User: The target is the sulfur carrier subunit of molybdopterin synthase, from an unclassified Spirochaetota bacterium.

Target sequence: MKITIKTFASLRDAAGFDEKEIIVPEGITIDEVVRRLSVSFEGLAARKGSLLYAVNEEYARPDTVLAEGDILAMFPPVSGG

Starting antibody Fv, heavy chain (HC) and light chain (LC): VH: QVQLVQSGAEVKKPGSSVKVSCKASGGSLDNLIISWVRQAPGQGLEWMGSIVLTSGKANYAQKFQGRVTITADESTSTAYMELSSLRSEDTAVYYCARRQDFRFSHWGQGTLVTVSS VL: DIQMTQSPSSVSASVGDRVTITCRASQGVNGLLNWYQQKPGKAPKLLIYAVSTLYSGVPSRFSGSGSGTDFTLTISSLQPEDFATYYCQQSWRGVTFGQGTKVEIK

Modelled complex:
Amino acid sequence: MKITIKTFASLRDAAGFDEKEIIVPEGITIDEVVRRLSVSFEGLAARKGSLLYAVNEEYARPDTVLAEGDILAMFPPVSGG
Amino acid sequence: QVQLVQSGAEVKKPGSSVKVSCKASGGSLDNLIISWVRQAPGQGLEWMGSIVLTSGKANYAQKFQGRVTITADESTSTAYMELSSLRSEDTAVYYCARRQDFRFSHWGQGTLVTVSS
Amino acid sequence: DIQMTQSPSSVSASVGDRVTITCRASQGVNGLLNWYQQKPGKAPKLLIYAVSTLYSGVPSRFSGSGSGTDFTLTISSLQPEDFATYYCQQSWRGVTFGQGTKVEIK
């Protein structure tokens, strides 16, 4: 299935991309998508356990199951900012 | 550029329902999310809910849960908002807007719905 | 729900004045804070998104700032076309608008 990944705020620079379409197995979770992306994108790997997520512009937990055409948004953690 | 065109003004009696349409055209329609926002006369903006046009997945503001139904027809690139059990307090201009990257970049012209006995 | 409180509710100003509008969220909004302008009988128009980023075509006299729960829209030198109502809006958990701030001619 095809999904769209979008990075926001400082995560864009850290990840090295703003938007990317990827093909993934049906029934995949956010956690598993992030694990797969971390293999190719070291900036994501360094932040993996602290990221915030939204699916189709609604806050989502890491164990959320994705579907065809979903837009996964990824954010850095809220910190002393 | 995406353009949003809404259906015309309506006058309704209390207890009835209304269905407003929002047709999207032009620009890229990929990953289109349409939101519904209303504004009572002299009042502020109130989000009602959103729909992903391609999947038909909708979400709703808690205030409207159970009274609003948002649907989509992907083949015509049209979203619909139906509000049931209308009351005089539901008199408002109803806007559709494209929700993109957590903001409302493009808005329809608005649809006045008047609820009067 | 995240509640958004704007102040002032209205401001009376002259062309050339600096206008500052504040917006407070009941909890953090993760930088997903936007500003809109609305003129009577018209749909809202996006001015600023992500706290401080100007939307395409918006004049540079508009600026946004803030962090956490406190945000500000500034118009550095008010123009005749800027008399309107301004709304802040959070997009982090659902969508919530502030009550609006009406900028009127003095």

What is the site like?

Reply: It lies mostly on strands, with acidic Glu57 and Glu58 beside a hydrophobic patch of Phe8, Leu52, Ala54, Ala73 and Phe75. Binder residues carry HC or LC and are numbered sequentially along each chain; all others are the target's. Every structure and binding effect here is computed, not measured.

User: Do HC N59G, F102W and R103K with LC R93N leave binding unchanged?

Reply: No, predicted binding drops sharply. In the baseline, the best design so far, HC Asn59 hydrogen-bonds to Glu58, HC Phe102 fills the hydrophobic patch and LC Arg93 rests on Tyr59. The variant has no reliable placement, so no single swap can be blamed.

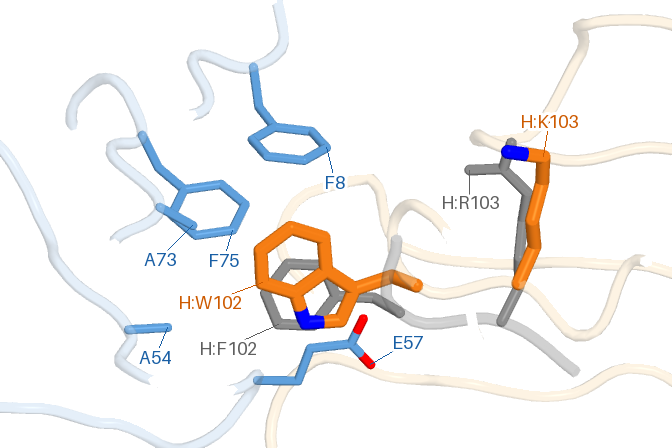
HC F102W and R103K near Phe8, Glu57 and Phe75, with old side chains gray, new ones orange and target residues blue. Only one of the repeated predictions is pictured each time, with dashes for its possible hydrogen bonds; only those that persist from model to model count as bonds in the text.

User: True or false: HC K57I with LC G94R would favor binding.

Reply: False; the pair is predicted to disfavor it. HC Lys57 only grazes Ala67 and isoleucine finds no lasting partner, while LC Arg94 skims Glu58 as glycine does. These faint contacts don't explain the loss.

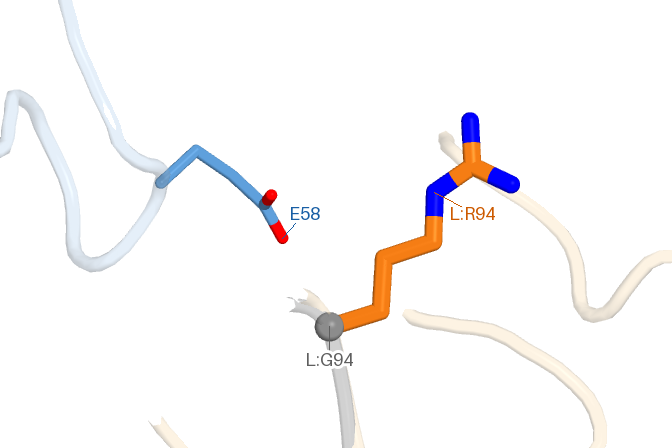
LC G94R beside Glu58.

User: Is the variant with HC V52I, K57L, R99Y and R103K a stronger binder or a weaker one?

Reply: Much weaker, by prediction, with no dependable pose. Baseline HC Val52 touches Asn56, and HC Arg99 forms salt bridges with Glu57 and Glu58. Tyrosine lacks that charge, which may contribute.

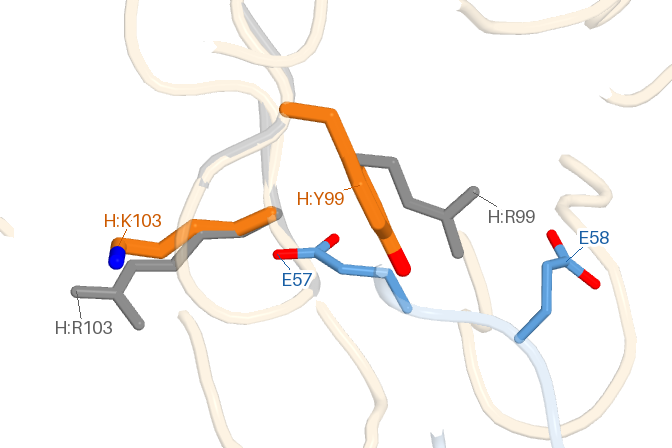
HC R99Y and R103K near Glu57 and Glu58, overlaid on the earlier pose.

User: Would HC N31S and R99W with LC N30L and G94R help or hurt?

Reply: They are expected to hurt badly, leaving the pose unresolved. Baseline HC Asn31 lies against Ile71, and LC Asn30 brushes the patch. A bulky, neutral ring again replaces HC Arg99, plausibly a poor match for the glutamates.

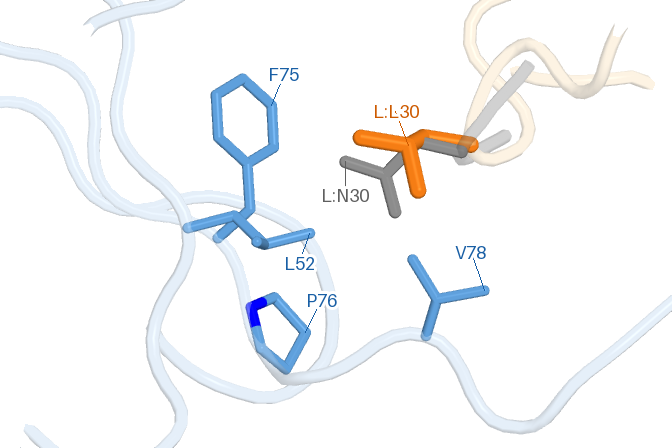
LC N30L near Leu52, Phe75, Pro76 and Val78.

User: If the binder carried HC R99K with LC R93K and G94R, would binding get stronger?

Reply: Yes, it is predicted to, and this becomes the baseline. HC Lys99 loses arginine's salt bridges but keeps the hydrogen bond to the Glu57 backbone, so those bridges seem dispensable. LC Lys93 still rests on Tyr59, and LC Arg94 gains a backbone hydrogen bond with Glu58. G94R also appears in losing variants, so its own share is unclear.

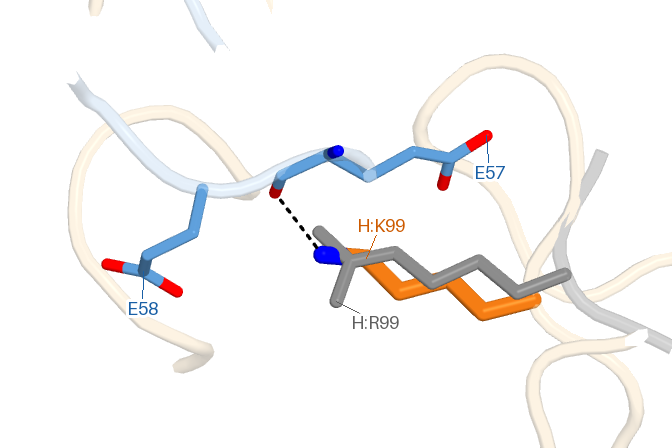
HC R99K beside Glu57 and Glu58.

User: Do HC Q100K and D101P with LC L32V and K93R leave binding unchanged?

Reply: No, computed binding falls steeply and no trustworthy pose emerges. Baseline HC Asp101 pairs with Lys6 and bonds to Glu57 through its backbone. Proline has neither the charge nor a backbone NH, and valine may shorten LC Leu32's reach to Phe75.

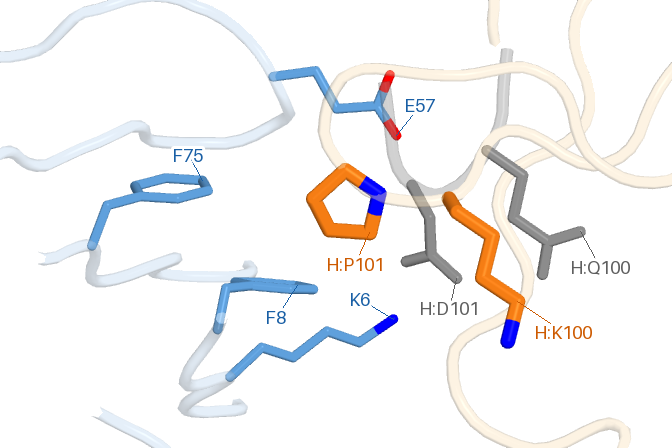
HC D101P and Q100K near Lys6, Phe8, Glu57 and Phe75.

User: True or false: HC K99Y with LC R94H would favor binding.

Reply: False; the prediction is far worse, without a settled pose. Both outgoing residues are positive and hydrogen-bond to the glutamates. Every variant with an aromatic at HC 99 fares poorly, suggesting a slender cation fits better, though that swap never comes alone.

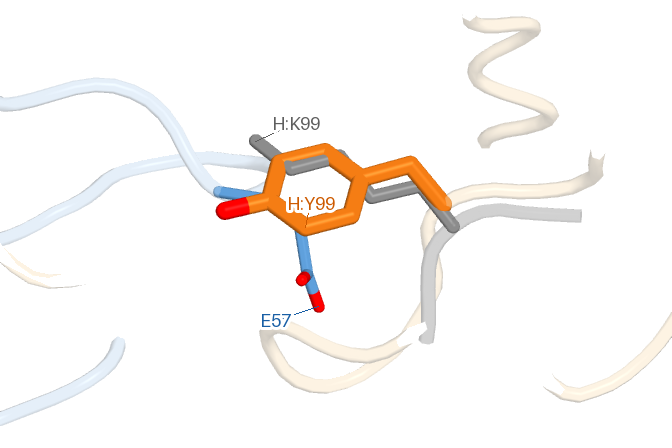
HC K99Y beside Glu57.

User: Do HC I33V, D101Y and F102L with LC S91G make a stronger binder or a weaker one?

Reply: A far weaker one, as modelled, and the pose shifts. HC Tyr101 gives up the Lys6 salt bridge and takes over Phe8 and Ala73, while HC Leu102 moves toward Tyr59. HC Val33 loses Asn56, LC Leu32 leaves Phe75, and LC Lys93 leaves Tyr59. New hydrogen bonds elsewhere apparently don't compensate.

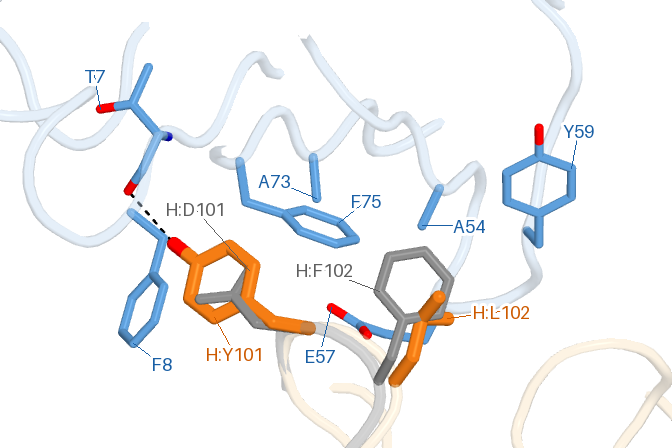
HC F102L and D101Y near Thr7, Phe8, Tyr59 and Phe75, with the old binder overlaid on the new pose.

User: Would HC Q100H and F102W help or hurt?

Reply: They are predicted to help, and both carry forward. HC His100 grazes Glu57 as glutamine does. HC Trp102 holds Ala54, Glu57 and Phe75 but loses Phe8 and Ala73, and the Lys6 salt bridge also disappears. The contacts don't account for the gain, but the patch seems to accept a larger ring.

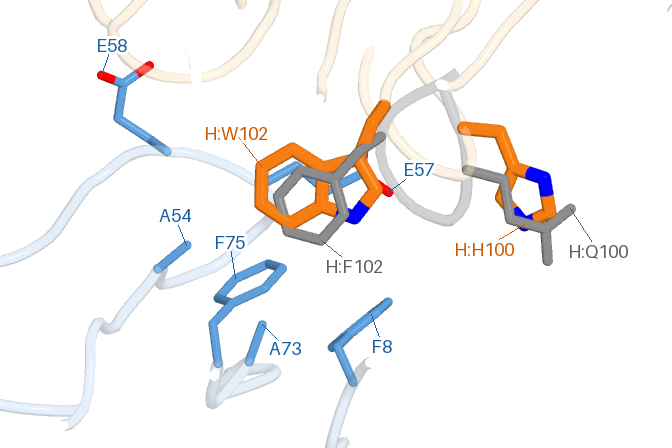
HC F102W and Q100H near Phe8, Ala54, Glu57 and Phe75.

User: If the binder carried HC I33F, K99S and D101N with LC N30L, would binding get stronger?

Reply: No, it is expected to weaken greatly, and the placement is uncertain. Phenylalanine may crowd Asn56 and Glu57, where HC Ile33 sits, and serine is probably too short to replace HC Lys99's bond to the Glu57 backbone.

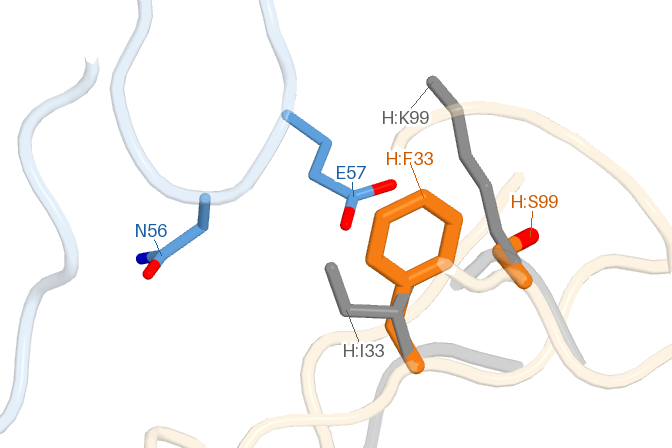
HC I33F and K99S near Asn56 and Glu57, overlaid on the earlier pose.

User: Do HC V52N, N59E and W102K with LC K93W leave binding unchanged?

Reply: No, predicted binding plunges, with no credible pose. HC Glu59 would put a like charge where asparagine bonds to Glu58, and HC Lys102 would put a charge where tryptophan covers Ala54 and Phe75. Either could be costly.

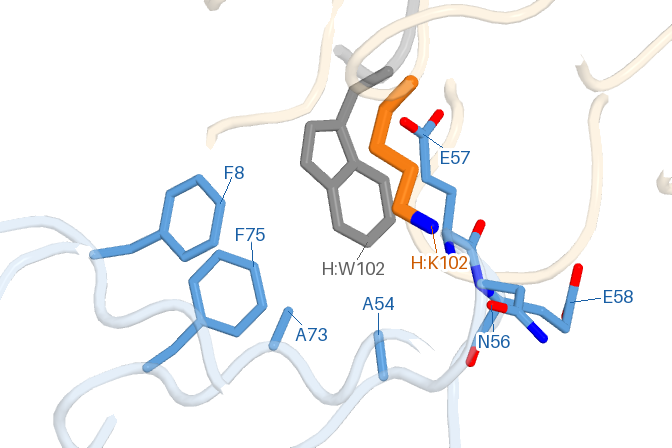
HC W102K near Ala54, Glu57 and Phe75, overlaid on the earlier pose.

User: True or false: HC L29F, S55K and W102F with LC N30I would favor binding.

Reply: True, in the prediction, making this the baseline. HC Lys55 reaches where serine doesn't, forming a salt bridge with Asp70 and a hydrogen bond to the Glu68 backbone. LC Ile30 turns asparagine's glancing contact into nonpolar packing against Leu52, Phe75 and Val78. HC Phe102 regains Phe8 and Ala73, and the Lys6 salt bridge returns. HC 29 stays clear of the target. The credit can't be divided among the swaps.

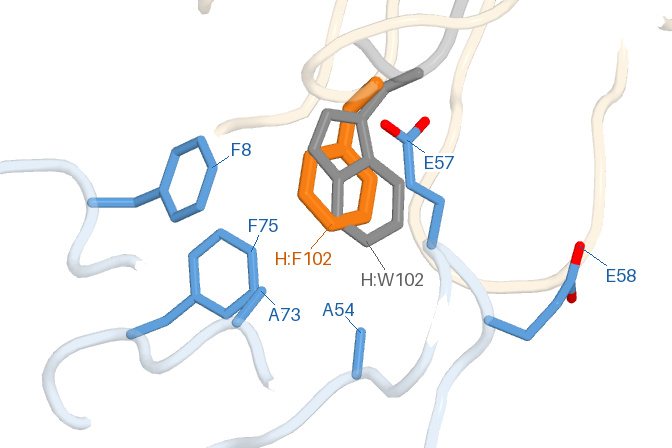
HC W102F near Phe8, Ala54, Ala73 and Phe75.

User: Which better describes LC L32Y with W92I: a stronger binder or a weaker one?

Reply: A much weaker one, computationally. LC Tyr32 keeps Phe75 and adds Phe8. LC Ile92 bonds backbone to backbone with Tyr59 but loses tryptophan's contacts with Leu52 and Tyr53. That broad ring may matter more than the additions.

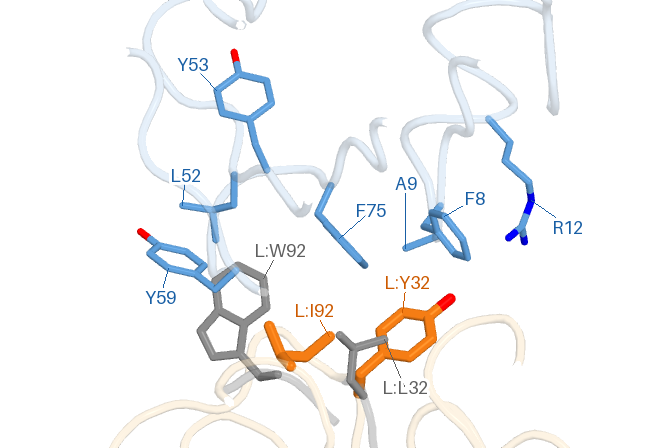
LC W92I and L32Y near Phe8, Leu52, Tyr53, Tyr59 and Phe75.

User: Would HC K55R, K99R, D101F and F102Y help or hurt?

Reply: They are predicted to hurt a great deal. Both arginines keep the lysines' contacts, and HC Arg99 adds a salt bridge with Glu57. But HC Phe101 loses Lys6 and Phe8, and HC Tyr102 loses Ala54 and Ala73, perhaps because its hydroxyl suits that nonpolar spot poorly.

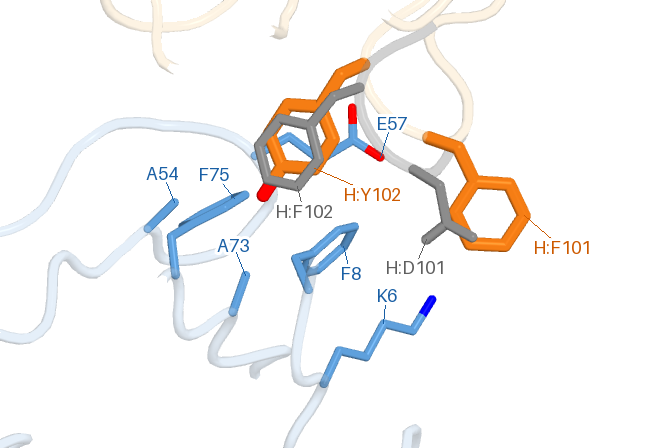
HC F102Y and D101F near Lys6, Phe8, Ala54 and Ala73.

User: If the binder carried HC N31H, I33R and F102I with LC L32F, would binding get stronger?

Reply: No, the expected binding is far weaker and the pose is unreliable. Baseline HC Asn31 hydrogen-bonds to Asn56, HC Ile33 lies alongside, and LC Leu32 touches Phe75. All three grow larger while HC 102 loses its ring, so a poor fit is plausible.

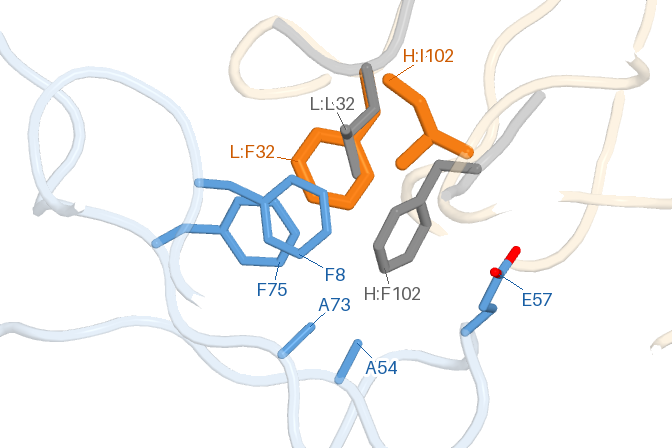
HC F102I and LC L32F near Phe8, Ala54 and Phe75, overlaid on the earlier pose.

User: Which design is best overall?

Reply: The one carrying HC L29F, S55K, R99K and Q100H with LC N30I, R93K and G94R. It is predicted to bind far better than the start, with a confidently modelled interface.

Its sequence: VH: QVQLVQSGAEVKKPGSSVKVSCKASGGSFDNLIISWVRQAPGQGLEWMGSIVLTKGKANYAQKFQGRVTITADESTSTAYMELSSLRSEDTAVYYCARKHDFRFSHWGQGTLVTVSS VL: DIQMTQSPSSVSASVGDRVTITCRASQGVIGLLNWYQQKPGKAPKLLIYAVSTLYSGVPSRFSGSGSGTDFTLTISSLQPEDFATYYCQQSWKRVTFGQGTKVEIK

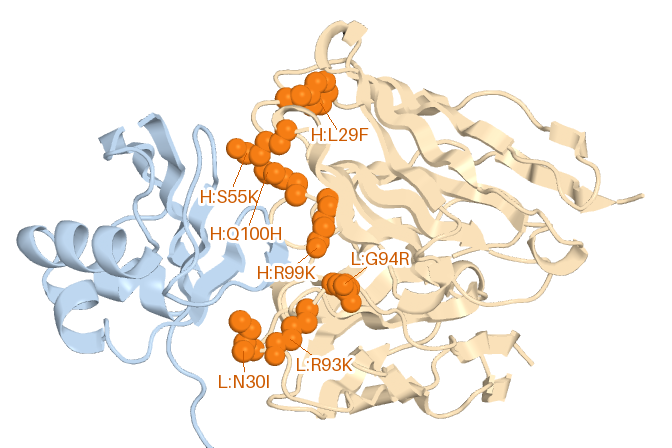
The whole final complex, target pale blue and binder pale orange, with side chains that differ from the start as orange spheres.

User: What does this target want from a binder?

Reply: The predictions favor nonpolar cover around Phe75: phenylalanine or tryptophan at HC 102, tryptophan at LC 92, and aliphatic side chains at LC 30 and 32. For the acidic residues, they favor lysine at HC 99 by Glu57, lysine at HC 55 by Asp70, and neutral HC Asn59 by Glu58. The best design also has HC Asp101 facing Lys6, HC Asn31 and Ile33 against Asn56, and LC Lys93 on Tyr59.

They disfavor variants with an aromatic at HC 99, a non-aromatic residue or tyrosine at HC 102, or a replacement for HC Asp101, HC Ile33 or LC Trp92. Because swaps always come in groups, each of these preferences is an inference.